Notes on a nanobody against a benzoate catabolism regulator

The target is the anaerobic benzoate catabolism transcriptional regulator from Lachnospiraceae, and the binder is a nanobody, a single antibody domain that binds through three loops, CDR1 to CDR3.

Target sequence: MNKKREPYDRIAVGERIRHKRIQLGLSQDELAVRINRATKYCSDIERGMCGMSVETMLAIAKSLDMNLDYMMFGEISETEREWQQKDAMTLIHIIEKAPASQRNYAIRLLKLFIAATGNSPT
Starting binder sequence: QVQLVESGGGLAQAGGSLRLSCAASGRTLSNDVVAWFRQPPGKEREFVAAGGGSGGGTYYADSVKGRFTISRDNAKNTVYLQMNSLKPEDTAVYYCAAVRALYSLRPSDFDYWGQGTQVTVSS

Co-folded model of the target and the binder:
């Protein structure tokens, strides 16, 4: 029964996303529009029924003003993995300030970075 | 170059209907979030409705929910706003706006804008 080797706990992540969305008073329809996804996909994410692309992950974190570390891992002590996630949040902030002409390029770089750090073995 | 052009505005009586169109050139809207904003006389632009790309969700301001419907025809690269049960308070210049990814529904988060179409609703 061991559901190991997922890079993160989908059910726990989904519950944190749902809780924050409700706390902000947002419907699933509004979140879905903000992140440019189907409402059913957002519902499935919140229930832990599917994974997320990096783009969706970042869009949710930004839309809900969630700390990405908290969204993905909950309250955890500082670790090497937390170091990697802090760098990802720095990149998100840089992308937010970038001119619109550069954002697609920056998103592609962020995808590569997140994939590399999300698979760290430690 | 990217151009969004609104049409279908005009004069309507209270309780009537209008359908606005937002046609795009230079960019395919099928993967964009497209939103309608309006600017009433002497007021700031306010959010009306938004729809995501193919299979994406829709969202409406409380003041228009149940009366307005956003839709799209990707073959025509056009987004529509069906406005039913119009009220004098709906009088405004209506703008369409587009962006690939959105983090809020503020006007500053949209990359492309149309020039607007006037809607006037008489009592």
């Amino acid at each position: 029964m061991n559901k190991k080797r997922e890079p993160y706990d989908r059910i726990a992540v989904g519950e944190r996303i749902r809780h924050k969305r409700i706390q902000l008073g947002l419907s699933q329809d509004e979140l879905a529009v903000r992140i440019n996804r189907a409402t059913k996909y957002c519902s499935d994410i919140e229930r832990g029924m599917c994974g997320m692309s990096v783009e969706t992950m970042l869009a949710i974190a930004k839309s809900l003003d969630m700390n990405l570390d908290y969204m993905m891992f909950g309250e955890i002590s500082e670790t090497e993995r937390e170091w990697q996630q802090k760098d990802a949040m720095t990149l998100i902030h840089i992308i937010e300030k970038a001119p619109a002409s550069q954002r697609n390029y920056a998103i592609r770089l962020l995808k590569l970075f997140i994939a590399a750090t999300g698979n760290s073995p430690t | 170059q990217v151009q969004l052009v609104e049409s279908g505005g005009g004069l309507a009586q209270a309780g009537g209907s209008l359908r606005l169109s937002c046609a795009a050139s230079g960019r395919t809207l099928s993967n964009d979030v497209v939103a309608w904003f309006r600017q009433p006389p002497g007021k700031e632009r306010e959010f009306v409705a938004a729809g995501g790309g193919s299979g994406g969700g829709t969202y409406y301001a409380d003041s228009v929910k149940g009366r307005f419907t956003i839709s799209r025809d990707n073959a025509k690269n056009t987004v529509y706003l069906q406005m039913n049960s119009l009220k004098p308070e709906d009088t405004a210049v209506y703008y369409c706006a587009a962006v690939r990814a959105l983090y809020s529904l503020r006007p500053s988060d949209f990359d492309y804008w149309g020039q607007g179409t006037q809607v006037t609703v008489s009592s």

Structures and rankings alike are computed here, not measured. Residues are numbered sequentially along each chain.

The first step makes the substitutions Val33Pro/Ser104Ile in the binder, one in CDR1 and one in CDR3. The pair ranks lower than the starting design, which remains the baseline. Proline stiffens the backbone, and isoleucine replaces a small polar side chain with a larger greasy one. Neither the old nor the new binder is placed on the target with confidence, however, so there are no reliable contacts to explain the drop.

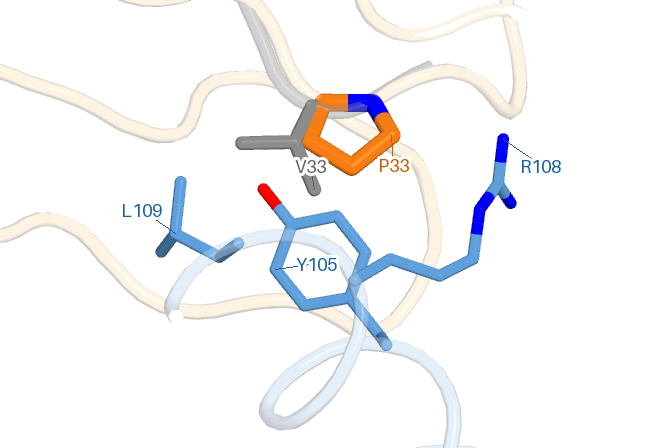
Close-up of Val33Pro, old side chain gray, new one orange and target residues Tyr105, Arg108 and Leu109 blue, with the old binder laid onto the new pose. Each close-up shows one of several predicted models, with close polar atoms joined by dashes; the discussion ignores those that don't recur across predictions.

The next step is Asn31Gly/Arg100Tyr/Tyr103Asn, one substitution in CDR1 and two in CDR3. It ranks lower, and the baseline stays. Glycine removes the side chain at 31, tyrosine removes a positive charge at 100, and asparagine removes an aromatic ring at 103. With no trustworthy placement before or after, the model cannot say which of these matters.

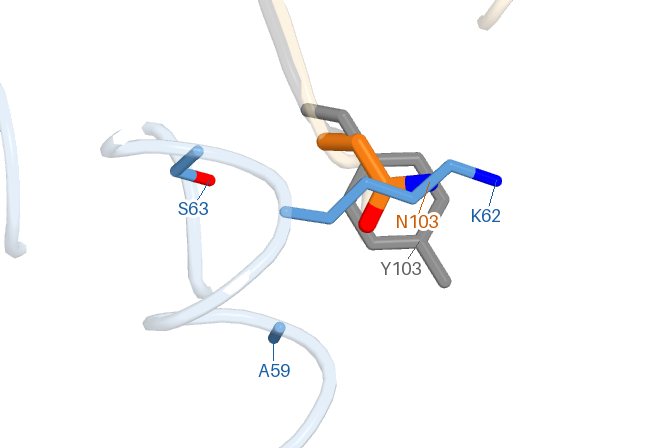
Close-up of Tyr103Asn, with target residues Ala59, Lys62 and Ser63 drawn.

Gly55Pro/Gly57Tyr/Tyr103Phe follows, putting two bulkier residues into the glycine-rich CDR2 and taking only the hydroxyl from Tyr103. This too ranks below the baseline, which is kept. Phenylalanine preserves the ring at 103, so the change there is mild, while proline and tyrosine alter the CDR2 loop much more. That contrast does not assign blame, because the three changes arrive together and the pose remains uncertain.

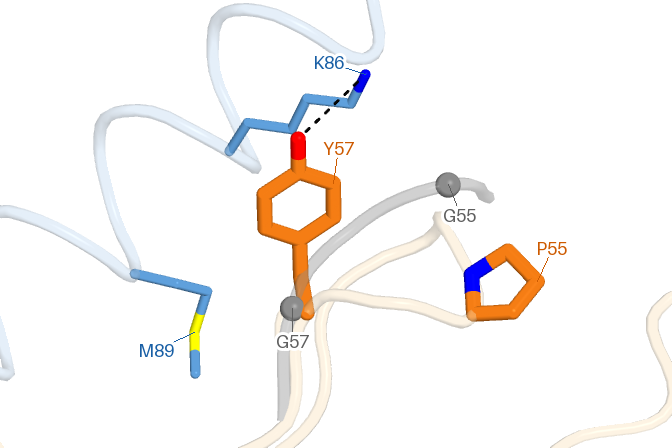
Close-up of Gly57Tyr and Gly55Pro, with the old binder laid onto the new pose and target residues Lys86 and Met89 drawn.

Now CDR2 alone is changed, by Gly57Lys/Tyr59Asn. The variant ranks lower and is not carried forward. Lysine brings a long, positively charged side chain to a position that had none, and asparagine exchanges a large aromatic residue for a small polar one. Again the modelled placement is too uncertain, on both sides of the change, to connect either substitution with a contact.

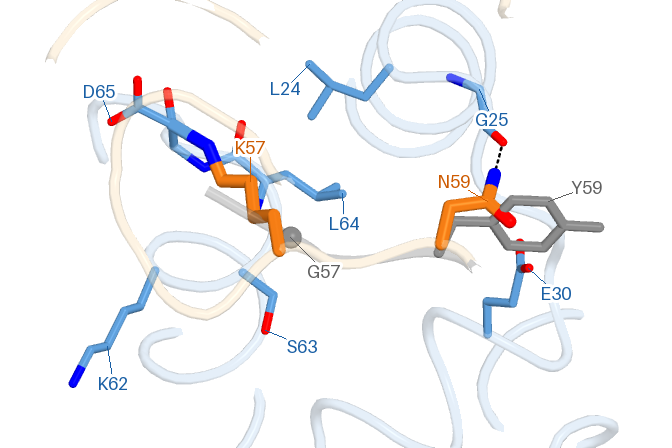
Close-up of Tyr59Asn and Gly57Lys, with the old binder laid onto the new pose and target residues Leu24, Gly25, Glu30, Lys62, Ser63, Leu64 and Asp65 drawn.

In Asp32Tyr/Tyr103Asp, an acid leaves CDR1 and another enters CDR3. The result ranks lower, so the starting design is still the baseline. The binder's total charge is nearly unchanged, but the charge has moved and the ring at 103 is gone. No dependable contacts exist for either version, and the reason stays open.

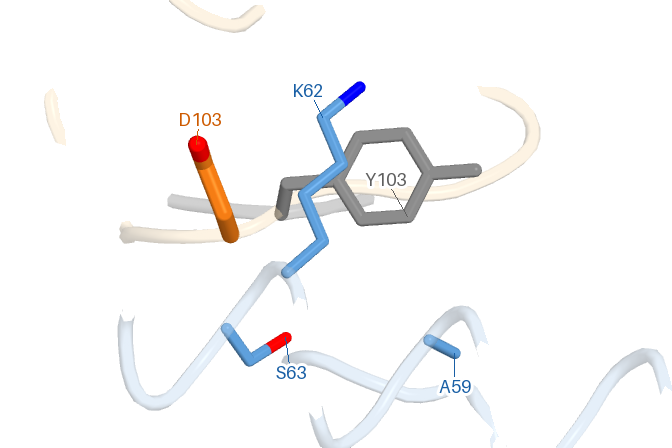
Close-up of Tyr103Asp, with target residues Ala59, Lys62 and Ser63 drawn.

Asn31Asp/Arg100Tyr/Tyr103Asn repeats two CDR3 substitutions from the second step but puts aspartate, not glycine, at 31. It ranks lower than the baseline, which does not change. Two different residues at 31 have now accompanied the same CDR3 pair to the same kind of result. That is compatible with the CDR3 pair being unfavorable, but does not prove it, since the pair has not been tried without a change at 31.

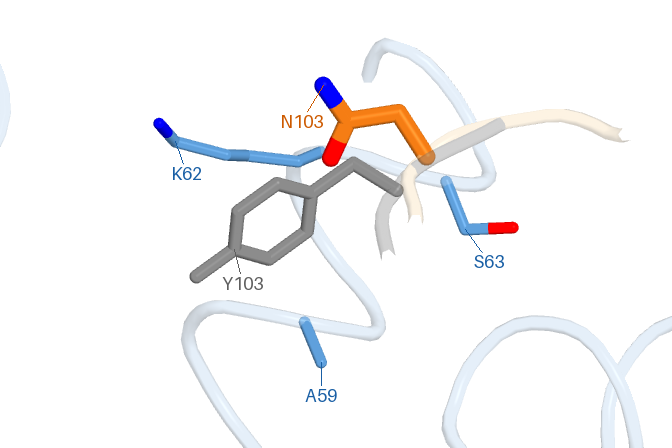
Close-up of Tyr103Asn, with target residues Ala59, Lys62 and Ser63 drawn.

One substitution in each loop makes up the following step, Asp32Gln/Ala50Ile/Arg100Gln. The combination ranks lower and is set aside. Glutamine removes the negative charge at 32 and the positive charge at 100, while isoleucine enlarges the small residue at 50. Neither version has a confident pose, so the outcome cannot be traced to charge or to size.

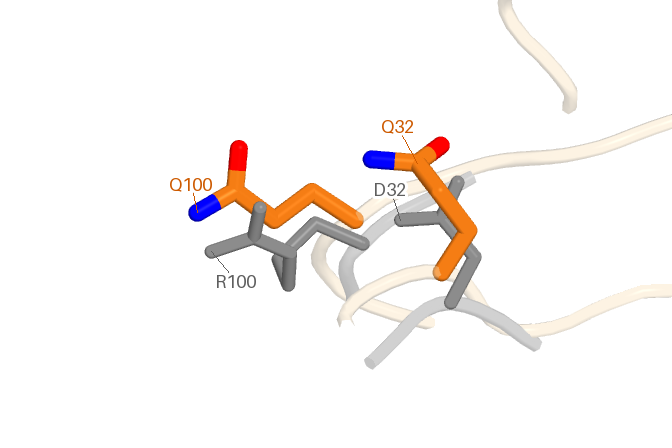
Close-up of Arg100Gln and Asp32Gln, with the old binder laid onto the new pose and no target residue close enough to be drawn.

Gly52Ser/Ser54Asn/Thr58Ile changes three positions in CDR2. It ranks higher, and all three substitutions pass into the new baseline. The old residues had no reliable contacts, but the new ones can be placed. Ser52 packs against the target's Asn36, and its side chain hydrogen-bonds to the backbone of target Arg37. Asn54 also packs against Asn36 and forms a backbone-to-backbone hydrogen bond with target Ala38. Ile58 makes only slight contact with target Asp29 and Val33. A likely reason for the gain at 52 is that glycine has no side chain to pack with, whereas even a small one offers some surface. The three effects are not separated.

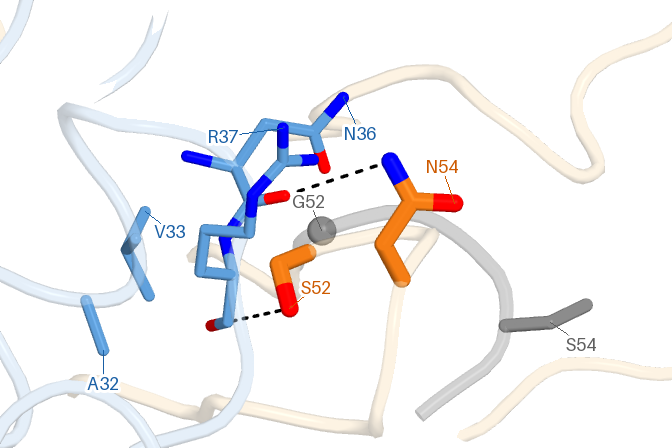
Close-up of Gly52Ser and Ser54Asn, with target residues Ala32, Val33, Asn36 and Arg37 drawn.

Still in CDR2, Gly57Ala/Tyr59His is tried on that baseline. It ranks higher again, and both substitutions are kept. Gly57 had only grazed target Val33, Arg37, Ala38 and Thr39; Ala57 packs against target Ala32. Tyr59 had packed against target Asp29 and Glu30 and hydrogen-bonded to Glu30. His59 keeps the hydrogen bond and the packing on Glu30 but gives up Asp29. Elsewhere, the backbone of Tyr103 gains a hydrogen bond to target Ser63. The methyl group of alanine probably suits the small, nonpolar Ala32, though the share of each substitution is unknown.

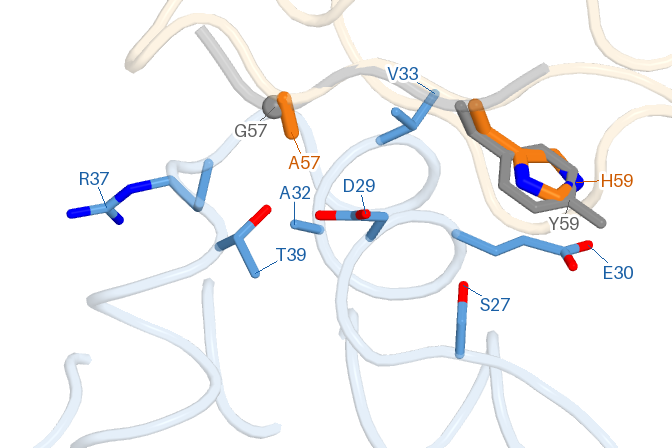
Close-up of Tyr59His and Gly57Ala, with target residues Ser27, Asp29, Glu30, Ala32, Val33, Arg37 and Thr39 drawn.

Ser52Ala/Leu102Gly trims one side chain in CDR2 and another in CDR3. The design ranks far higher, and both changes join the baseline. Ala52 still packs against target Asn36 but loses serine's hydrogen bond to the Arg37 backbone. Leu102 had packed against target Arg34; Gly102 instead forms a backbone-to-backbone hydrogen bond with it. Ala57 gains a similar bond with Arg37, while His59 and Leu105 now pack against target Val33. Asn54, in turn, loses its contacts with Asn36 and Ala38. Glycine's small size may let the backbone at 102 come close to Arg34. Since contacts are both won and lost, they do not fully account for so large a rise.

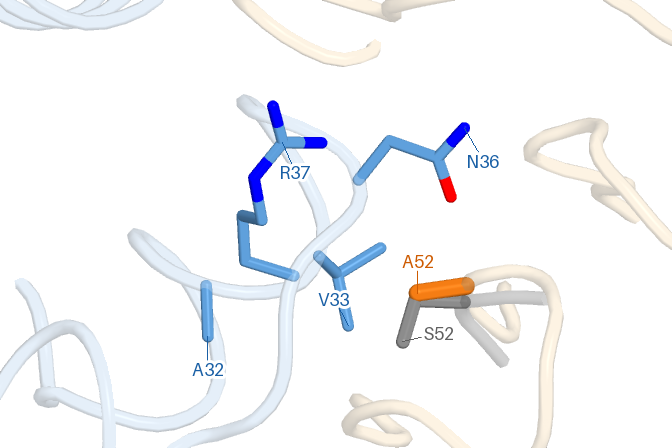
Close-up of Ser52Ala, with target residues Ala32, Val33, Asn36 and Arg37 drawn.

The next substitutions are Ala57Gly/His59Tyr/Ala101Tyr, the first two restoring earlier residues. The variant ranks lower, and the baseline holds. Gly57 keeps its backbone bond with target Arg37 but loses alanine's packing on target Asp29, Ala32 and Val33. Tyr59 shows the same contacts as His59, with Glu30 and Val33. Tyr101 packs against target Ile35 and Ala59, where Ala101 had merely brushed Arg34, and Tyr103 adds a backbone-to-backbone bond with Arg34. The missing methyl group at 57 may cost more than the new tyrosine contacts return.

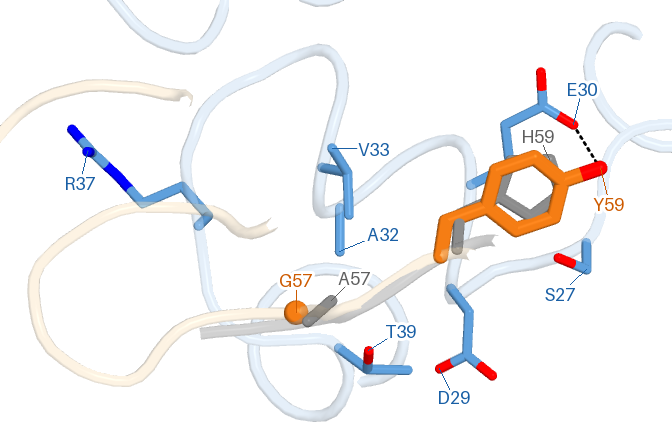
Close-up of Ala57Gly and His59Tyr, with target residues Ser27, Asp29, Glu30, Ala32, Val33, Arg37 and Thr39 drawn.

Ala57Gly/Gly102Leu also brings back two earlier residues, this time in CDR2 and CDR3. It ranks lower than the baseline and is dropped. Position 57 once more loses its side-chain packing and keeps its backbone bond. Leu102 packs against target Arg34 but no longer makes the backbone-to-backbone bond that Gly102 made. His59 loses its packing on target Val33, and Leu105 shifts from Val33 and Arg34 to Glu30. The larger side chain at 102 may hold the backbone away from Arg34, although the change at 57 could be responsible for part or all of the drop.

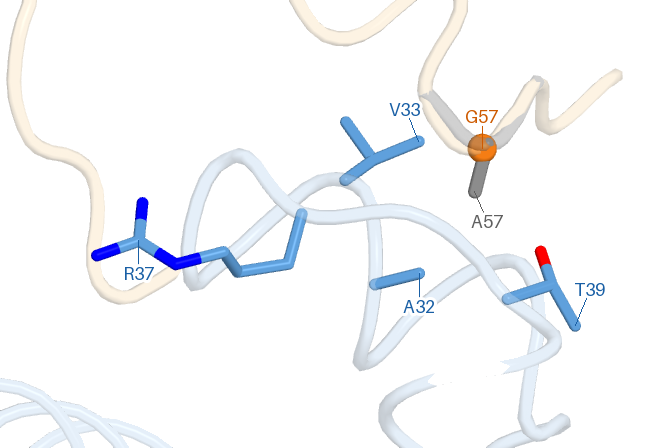
Close-up of Ala57Gly, with the old binder laid onto the new pose and target residues Ala32, Val33, Arg37 and Thr39 drawn.

Val33Leu/Ala50Asn/Tyr103Met touches all three loops. It ranks far lower, and the baseline is retained. Before the change, binder Val33 packs against target Val33 and Asn36, and Ala50 lightly touches target Val33. Tyr103 packs against target Ala59 and Lys62 while its backbone hydrogen-bonds to Arg34 and Ser63. Afterward the model has no confident placement, so none of these contacts can be relied on. Asparagine at 50, like the isoleucine tried earlier, is larger than alanine, and space there may be short. Which substitution does the most harm is not resolved.

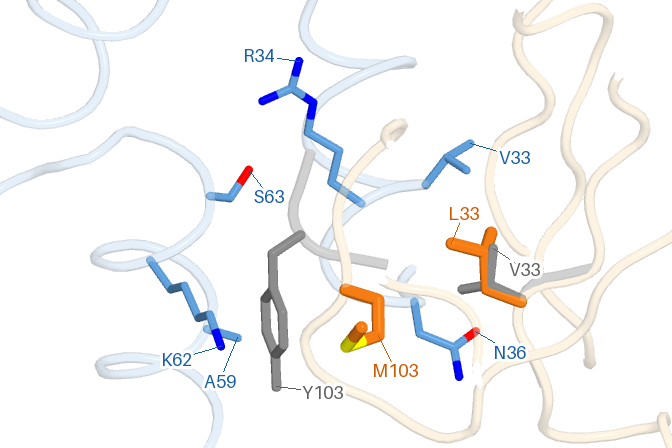
Close-up of Tyr103Met and Val33Leu, with the variant laid onto the earlier design's pose and target residues Val33, Arg34, Asn36, Ala59, Lys62 and Ser63 drawn.

Asn31Leu/Ile58Phe/Ala101Ile makes three side chains larger or greasier. It ranks about level with the baseline, which stays in place. Leu31 keeps the backbone hydrogen bond to target Asn36, as expected of a contact that does not use the side chain. Phe58 touches target Asp29 and Val33 as lightly as Ile58 did. Ile101 gains packing on target Ile35, a plausible match of nonpolar surfaces, and Tyr103 adds a backbone-to-backbone bond with Arg34. Against this, Ala57 loses its backbone bond with Arg37 and Tyr103 its packing on Ala59.

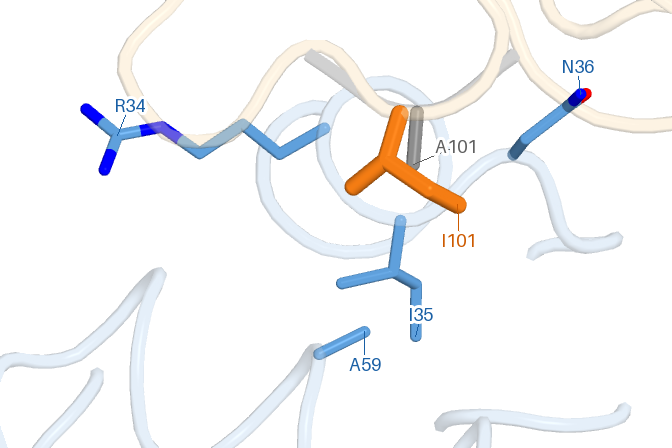
Close-up of Ala101Ile, with target residues Arg34, Ile35, Asn36 and Ala59 drawn.

His59Tyr/Arg100Gly alters CDR2 and CDR3. It ranks lower, leaving the baseline as it was. Tyr59 retains the contacts of His59 with target Glu30 and Val33, and Gly100 retains the backbone hydrogen bond of Arg100 to Asn36. The losses are elsewhere: binder Val33 no longer packs against target Val33, and the Tyr103 backbone loses its bond to Arg34. Histidine can carry a positive charge beside the acidic Glu30 and tyrosine cannot, which may contribute, but the change at 100 is not separated from it.

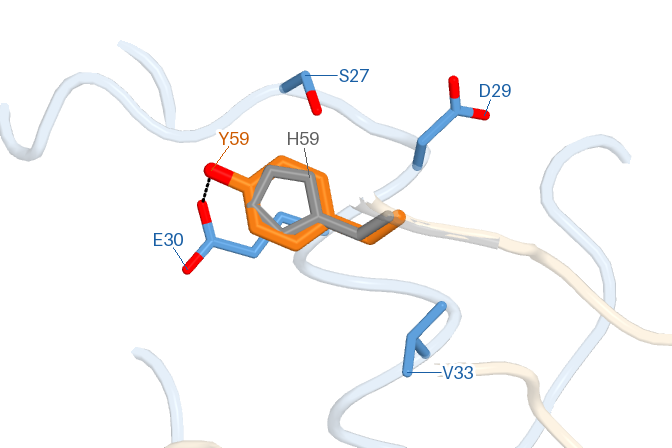
Close-up of His59Tyr, with target residues Ser27, Asp29, Glu30 and Val33 drawn.

The best-ranked design is therefore the one reached with Ser52Ala/Leu102Gly. Relative to the start it carries Gly52Ala/Ser54Asn/Gly57Ala/Thr58Ile/Tyr59His/Leu102Gly, ranks far higher, and has a confident predicted interface.

Final binder sequence: QVQLVESGGGLAQAGGSLRLSCAASGRTLSNDVVAWFRQPPGKEREFVAAGAGNGGAIHYADSVKGRFTISRDNAKNTVYLQMNSLKPEDTAVYYCAAVRAGYSLRPSDFDYWGQGTQVTVSS

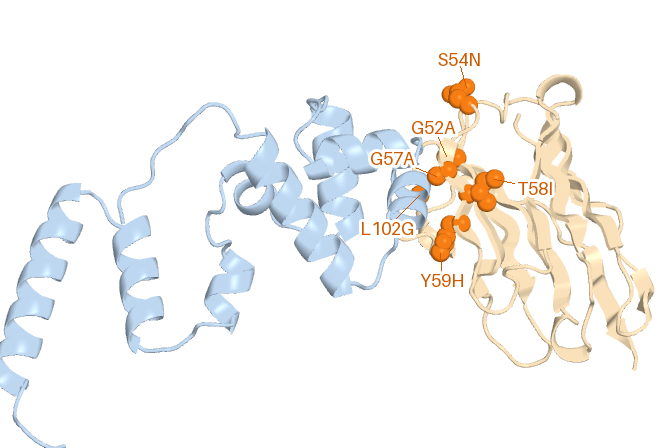
The whole final complex, with the target pale blue, the binder pale orange and the side chains that differ from the start shown as orange spheres.

What does this target want from a binder? The predictions favor a close fit built from small CDR2 residues and backbone hydrogen bonds. At 52 and 57 they favor alanine, which packs against target Asn36 at the first position and against Asp29, Ala32 and Val33 at the second. Returning 57 to glycine ranks lower both times, always alongside another change, and lysine or tyrosine there fared no better in the unplaced starting design. At 59, histidine beside Glu30 is favored over tyrosine, though never in isolation. At 102, glycine is favored for its backbone bond with Arg34, with the same reservation.

Val33 and Tyr103 of the binder are best left alone: Val33 packs against target Val33 and Asn36, Tyr103 against Ala59 and Lys62, and every combination that replaces either ranks lower. Keeping alanine at 50 and arginine at 100 is also the cautious choice, although the model shows only a backbone bond for Arg100. Positions 31, 58 and 101 look more tolerant, since larger nonpolar residues at all three together leave the ranking about level. The things to avoid are bulk at 102 and the loss of the small side chain at 57. Nor should contacts simply be counted, because the largest rise came with some hydrogen bonds lost.